Designing a minibinder against a Gilliamella SMI1/KNR4 family protein

The chemical problem at this site was that greasy and charged groups sat side by side. The target, an SMI1/KNR4 family protein from an unclassified Gilliamella, presented leucines, an alanine and a phenylalanine among acidic residues and tyrosine-bearing loops. A 63-residue minibinder had to cover the nonpolar surface with two helices without stranding polar groups away from water or a partner. All structures and binding outcomes here were computed, not measured in the lab.

Target sequence: MIDMNNFYQSEKQLTEKDLQTCEQTLGITLPDSLKALYLRCNGGLVYKDCFTLPNLVDKLKIALFMPIKYNLASDHDPDFLIEGTVQQLWQQHKLEKTLLPFALDYSDSFICINLDNGAIYRYRLWDWDDSLTHEQNFTENSDYLSASLDDFLNALTEDK

Starting binder: REEKELKFLEKSYNRIIKFLLRYFKKIKDDDEDYDDKEEHVNNKLSDMKEYYYDKFKKFEKKQ

The binder's first helix ran past target D108, L64, F80 and Q9, while its second faced target Y8, D49 and Y106. Every change below was in the binder, and each candidate was built on and compared with the best design so far.

1. Here's the takeaway for R22Q, M48F and Y52F: predicted binding deteriorated. Binder R22 had formed a salt bridge with target D75, M48 had rested against target Y106, and Y52 had hydrogen-bonded to that tyrosine's backbone. The candidate had no reliable bound structure, but losing both a charge and a hydroxyl was a plausible cost.

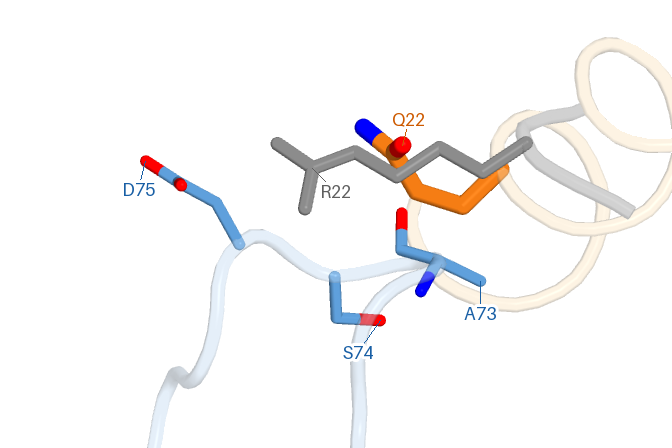
R22Q near target A73, S74 and D75, with the old side chain gray, the new one orange and target residues blue. Throughout, dashed lines are the polar contacts of just the one model drawn; the text follows the consensus of the predictions, so the two can differ.

2. According to the prediction, the K26R, K37Q and H40F variant bound worse than the starting design. Arginine kept the charge that binder K26 had offered target E11, and K37 had simply leaned on target Y8. Phenylalanine, however, could not reproduce binder H40's hydrogen bonds to target Y8 and the Y47 backbone, which may have contributed.

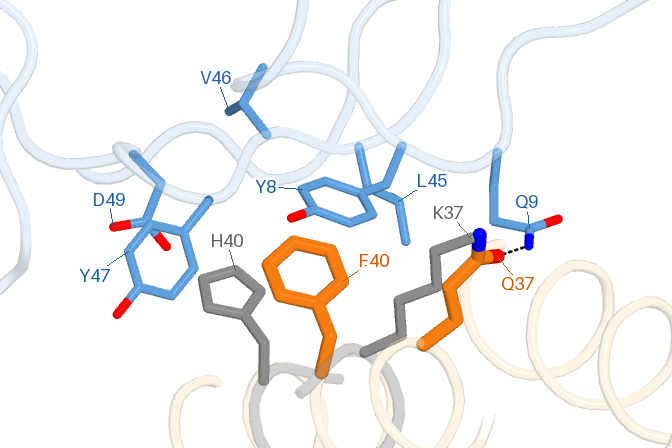
H40F and K37Q beside target Y8, Q9 and Y47.

3. F19N, Y23Q and H40F appeared detrimental to predicted binding. Binder F19 had covered target L64 and F80, and Y23 had lain against target Q9, G44 and L45. Replacing both rings with amides probably left that surface poorly matched, although H40F again removed hydrogen-bonding groups too.

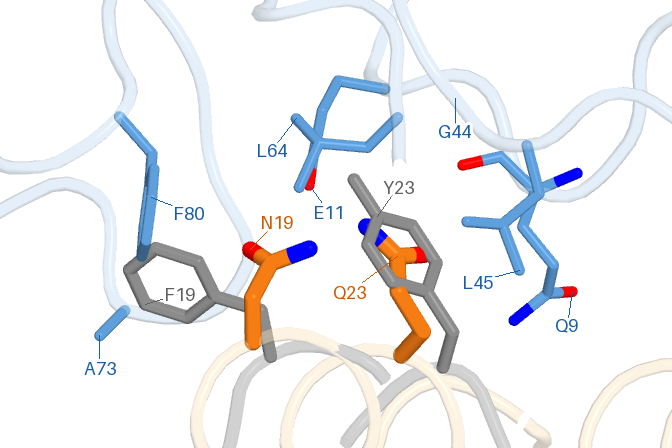
Y23Q and F19N with target Q9, L45, L64 and F80.

4. K26G, Y51F and Y52H made computed binding weaker. Glycine removed the salt bridge to target E11 and generally destabilizes helices. Binder Y51, which had contacted target Y106 and S107, lost only its hydroxyl, while histidine at 52 may have been too short to reach the target backbone.

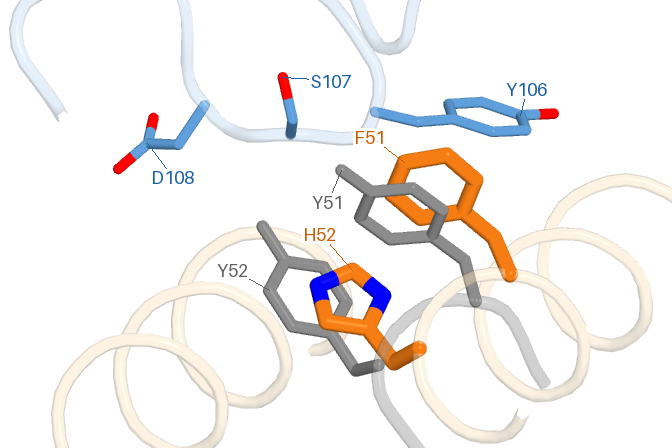
Y51F and Y52H beside target Y106, S107 and D108.

5. R15K, K37V and K44W were predicted to leave this binder far less able to bind. Binder K44 had paired with target D49 and hydrogen-bonded to the backbone of target I62, a polar setting that seemed ill suited to bulky, neutral tryptophan. Lysine at 15 stayed positive but lacked arginine's forked end for engaging target D108.

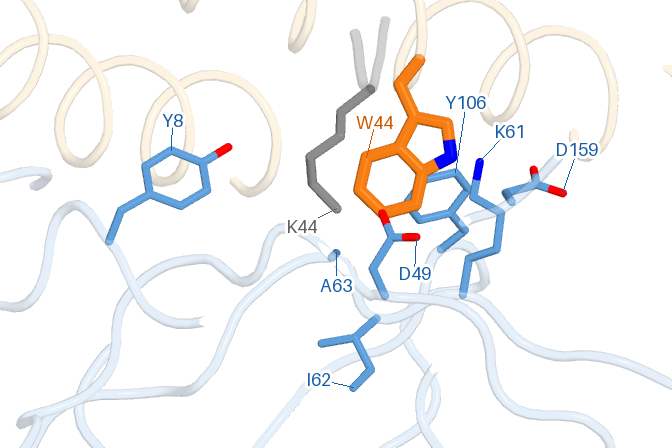
K44W overlaid on the earlier design's pose, near target D49, I62 and A63.

6. For K26N, K37L and Y51N, the takeaway was that modelled binding deteriorated sharply. Binder position 26 lost its charge opposite target E11, and position 51 lost the ring that had met target Y106. Either could have mattered, as could leucine beside target Y8. The starting design remained the best so far.

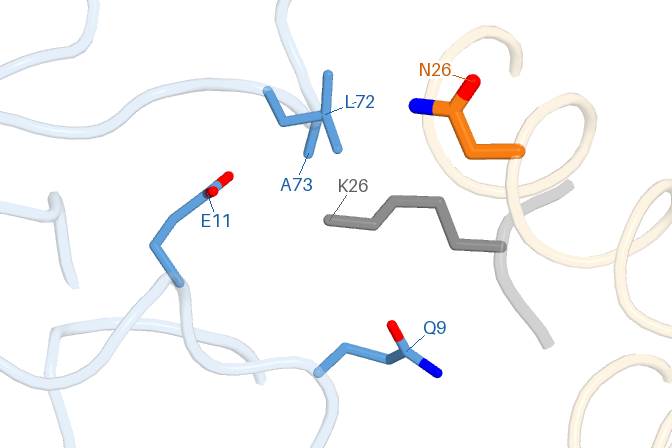
K26N near target Q9, E11 and L72.

7. According to the prediction, the I27A, K37E and M48I variant bound better than the starting design. Binder E37 stayed against target Y8 and added a hydrogen bond to target Q9, which A27 now only grazed. Binder I48 kept methionine's contact with target Y106, while K26 traded its salt bridge to target E11 for contact with Q9. The new hydrogen bond may have helped, and all three changes were carried forward.

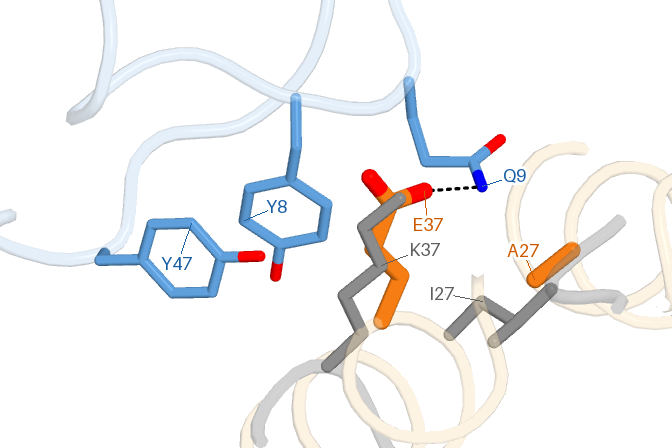
K37E and I27A with target Y8, Q9 and Y47.

8. L20V, Y23V and H40A appeared largely inconsequential for predicted binding. Binder position 20 lost its faint contacts, and V23 retained only target Q9 from tyrosine's broad footprint. Binder A40 still met target Y8 and Y47, and K26 regained target E11. Large side chains at 23 and 40 thus seemed dispensable, but this candidate was not kept.

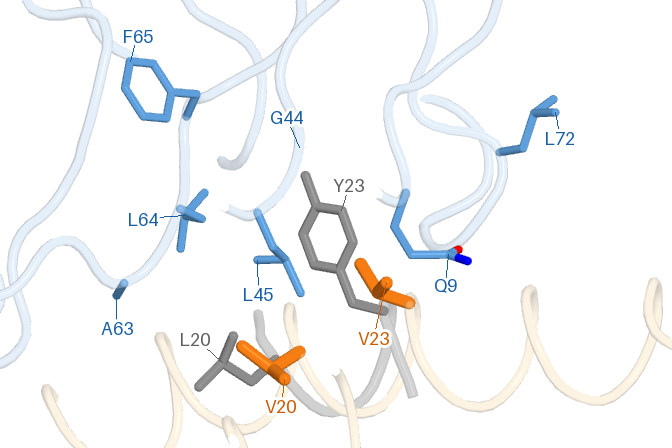
Y23V and L20V near target Q9, L45, A63 and L64.

9. F19R, K26E, I48K and Y52W made predicted binding much weaker. Binder F19 had sat among target L64, D79, F80 and L104, and I48 against target Y106. No dependable complex emerged, but putting charges on those mostly nonpolar surfaces was probably costly. The candidate also reversed the charge at 26 and enlarged the ring at 52.

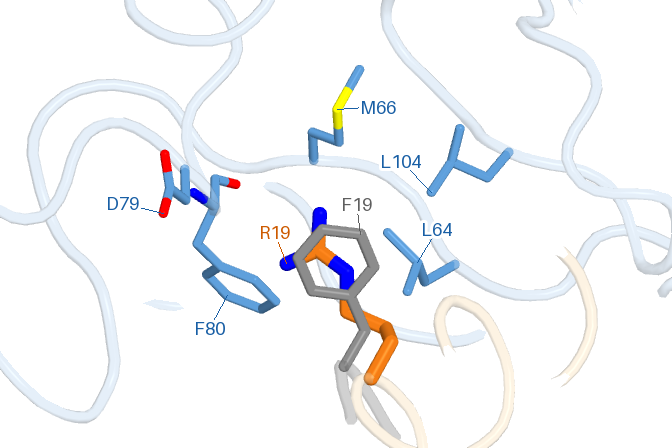
F19R overlaid on the earlier design's pose, among target L64, D79, F80 and L104.

10. S12L, A27I and Y52F were expected to leave the binder far less able to bind. Isoleucine merely restored the original residue at 27. The other changes each deleted a hydrogen-bonding hydroxyl, one directed at target D108 and one at the backbone of target Y106, so unsatisfied polar groups were a reasonable suspicion.

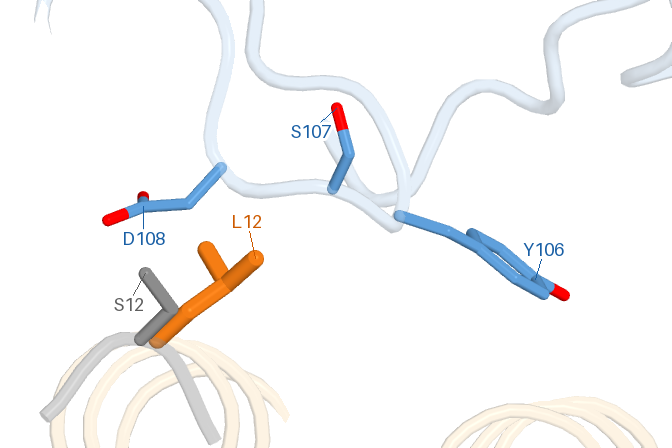
S12L overlaid on the earlier design's pose, beside target Y106, S107 and D108.

11. Here's the takeaway for R15L, I48L and Y51M: computed binding deteriorated greatly. Leucine could not replace binder R15's salt bridge with target D108. The other changes stayed hydrophobic but reshaped the surface presented to target Y106, so both charge and fit may have suffered.

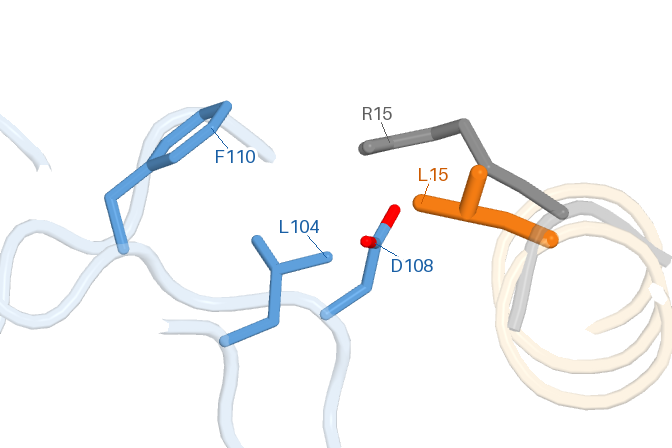
R15L overlaid on the earlier design's pose, near target L104, D108 and F110.

12. According to the prediction, the R15N, E37F and Y51F variant bound far worse than the best design so far. Target D108 again lost its positive partner, and phenylalanine at binder position 37 could not accept a hydrogen bond from target Q9. Neither loss could be separated from that of the hydroxyl at binder position 51.

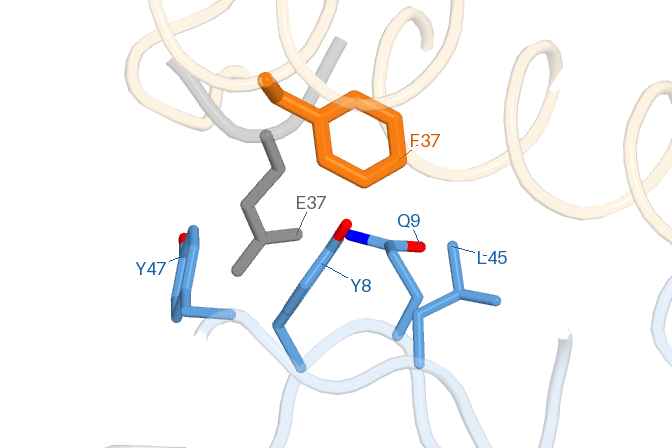
E37F beside target Y8, Q9, L45 and Y47.

13. F19Q, K44N and Y51Q appeared highly detrimental to modelled binding. Neutral amides replaced the ring covering target L64 and F80, the lysine paired with target D49, and the ring against target Y106. The likely lesson was that polarity alone could replace neither nonpolar bulk nor a charge with long reach.

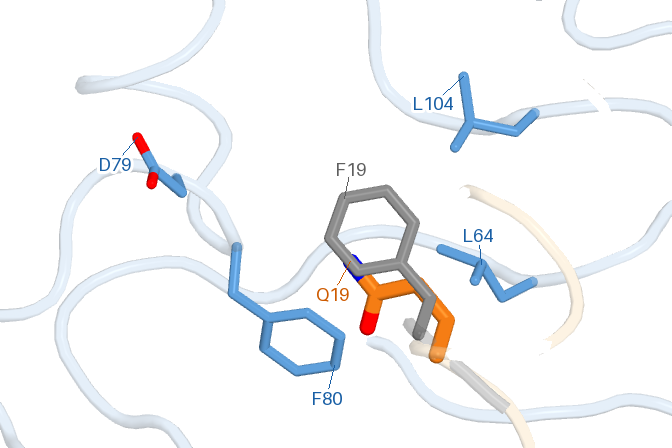
F19Q overlaid on the earlier design's pose, with target L64, F80 and L104.

14. F19L, H40A and Q63H made predicted binding stronger. Binder L19 still covered target L64 and F80, suggesting that this patch needed a hydrophobic group but not necessarily a ring. Binder A40 kept contact with target Y8 and Y47, and H63 had no steady partner. Elsewhere, binder R22 gained a salt bridge to target D77, and binder D47 gained a hydrogen bond to target Y106 while approaching the like-charged D49. All three changes were kept, with the credit unresolved.

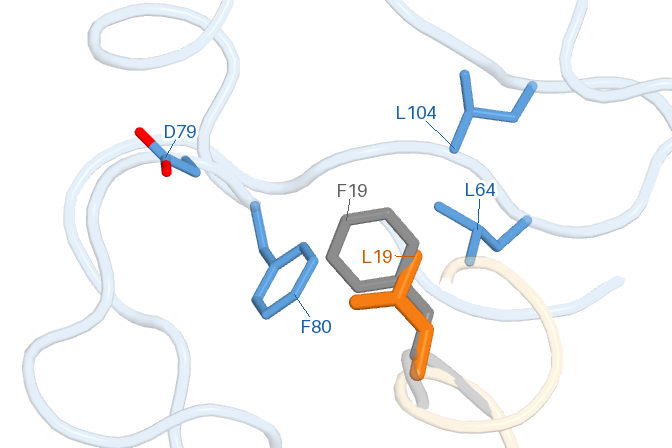
F19L among target L64, D79, F80 and L104.

15. S12H, I16F and Y52N were predicted to leave the binder much less able to bind. Binder I16 had fitted against target A63 and D108, where phenylalanine may have been too bulky. Histidine could have disturbed binder S12's hydrogen bond to target D108, and asparagine at 52 probably fell short of target Y106.

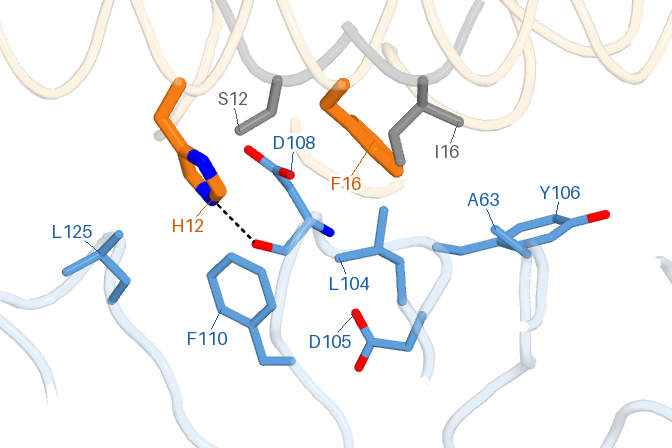
I16F and S12H near target A63, L104, Y106 and D108.

16. For R1S, A27V and E37Q, the takeaway was that predicted binding improved. Binder V27 settled against target Q9, which alanine had hardly reached, while Q37 preserved glutamate's contacts with target Y8 and Q9. Binder S1 made no lasting contact, but R22 picked up a salt bridge with target D75. Closer packing and that extra pairing may both have helped, and this became the best design so far.

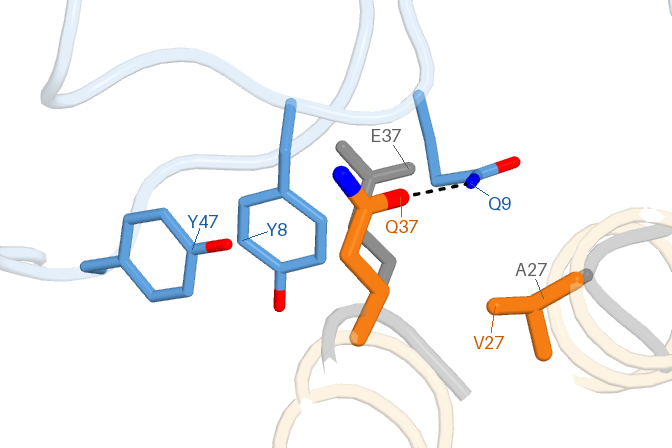
E37Q and A27V beside target Y8, Q9 and Y47.

17. According to the prediction, the R15D, Y23S and Y52Q variant bound far worse than the best design so far. Aspartate put a negative charge where arginine had paired with target D108, presumably turning attraction into repulsion. The binder also gave up one ring against target Q9, L45 and L64, and another against target Y106.

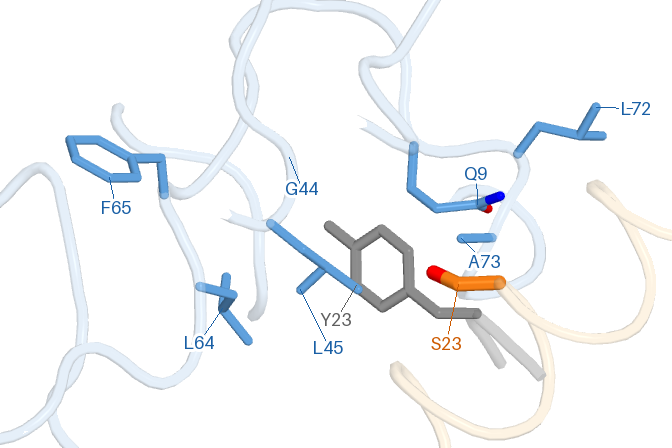
Y23S with target Q9, L45, L64 and L72.

18. F8S, S12R, Y23V and N43D appeared beneficial to computed binding. Binder R12 exchanged serine's hydrogen bond to target D108 for one to the backbone of target S107, and lay along D108 and W126. Binder V23 kept contact with target Q9 and L45, S8 only brushed target W126, and D43 had no steady partner. Arginine's reach and polar tip may have offered what leucine and histidine could not, though it was never tested alone. All four changes were carried forward.

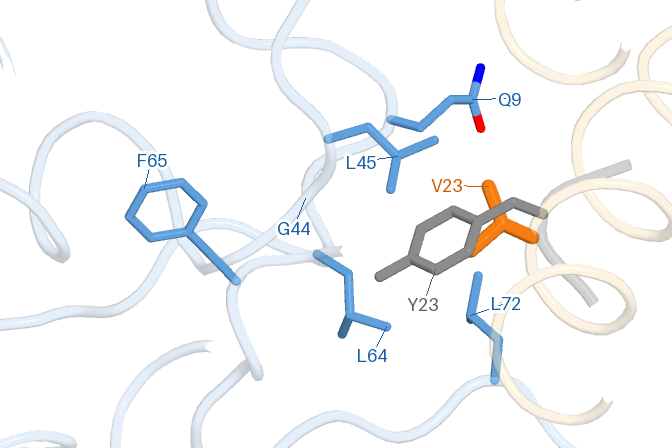
Y23V near target Q9, G44, L45 and L64.

19. K4R, Y13E and Q37E made predicted binding essentially no different. Binder position 4 lost only a glancing contact with target W128, and position 13 had no steady contact before or after. At binder position 37, glutamate engaged target Y8 and Q9 as glutamine had, suggesting that hydrogen bonding mattered more than charge. These changes were not kept.

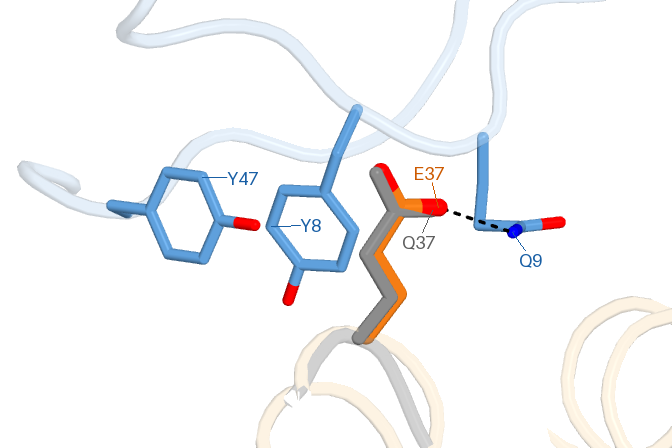
Q37E beside target Y8, Q9 and Y47.

The best design overall was candidate 18, predicted to bind far better than the start and with a confidently modelled interface. It carried R1S, F8S, S12R, F19L, Y23V, I27V, K37Q, H40A, N43D, M48I and Q63H.

Final binder: SEEKELKSLEKRYNRIIKLLLRVFKKVKDDDEDYDDQEEAVNDKLSDIKEYYYDKFKKFEKKH

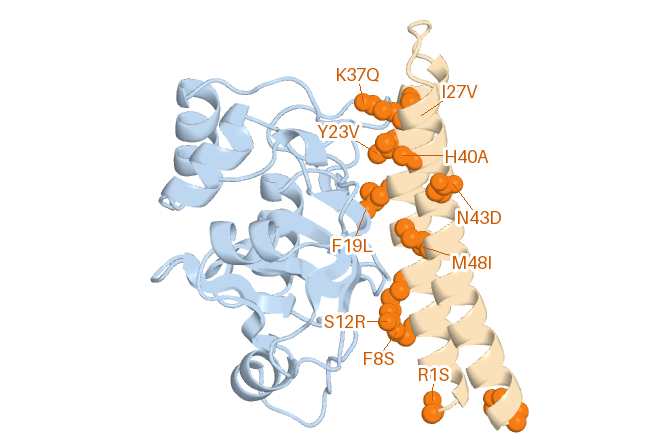
The final complex, with the target pale blue, the binder pale orange and side chains that differ from the start as orange spheres.

Because the changes came in groups, the preferences at single positions remained inferences. On the first helix, the predictions favored positive side chains flanking a hydrophobic middle. Binder R12 and R15 met target D108, while binder K18 paired with target D77 and R22 with both D75 and D77. Binder I16, L19 and L20 covered target L45, A63, L64, F80 and L104, and valines at 23 and 27 sufficed beside target Q9.

On the second helix, they favored glutamine or glutamate at 37 for target Q9, and accepted alanine at 40 against target Y8 and Y47. Binder K44 and D47 supplied opposite charges to target D49 and K61, respectively. Binder I48, Y51 and Y52 gathered around target Y106, with Y52 hydrogen-bonding to its backbone.

The changes to avoid were polar or charged residues at binder position 19 and replacements of R15, K26, K44, Y51 or Y52, since every candidate containing one was predicted to bind worse. The predictions left more room for trimming the rings at 19, 23 and 40 to smaller nonpolar side chains.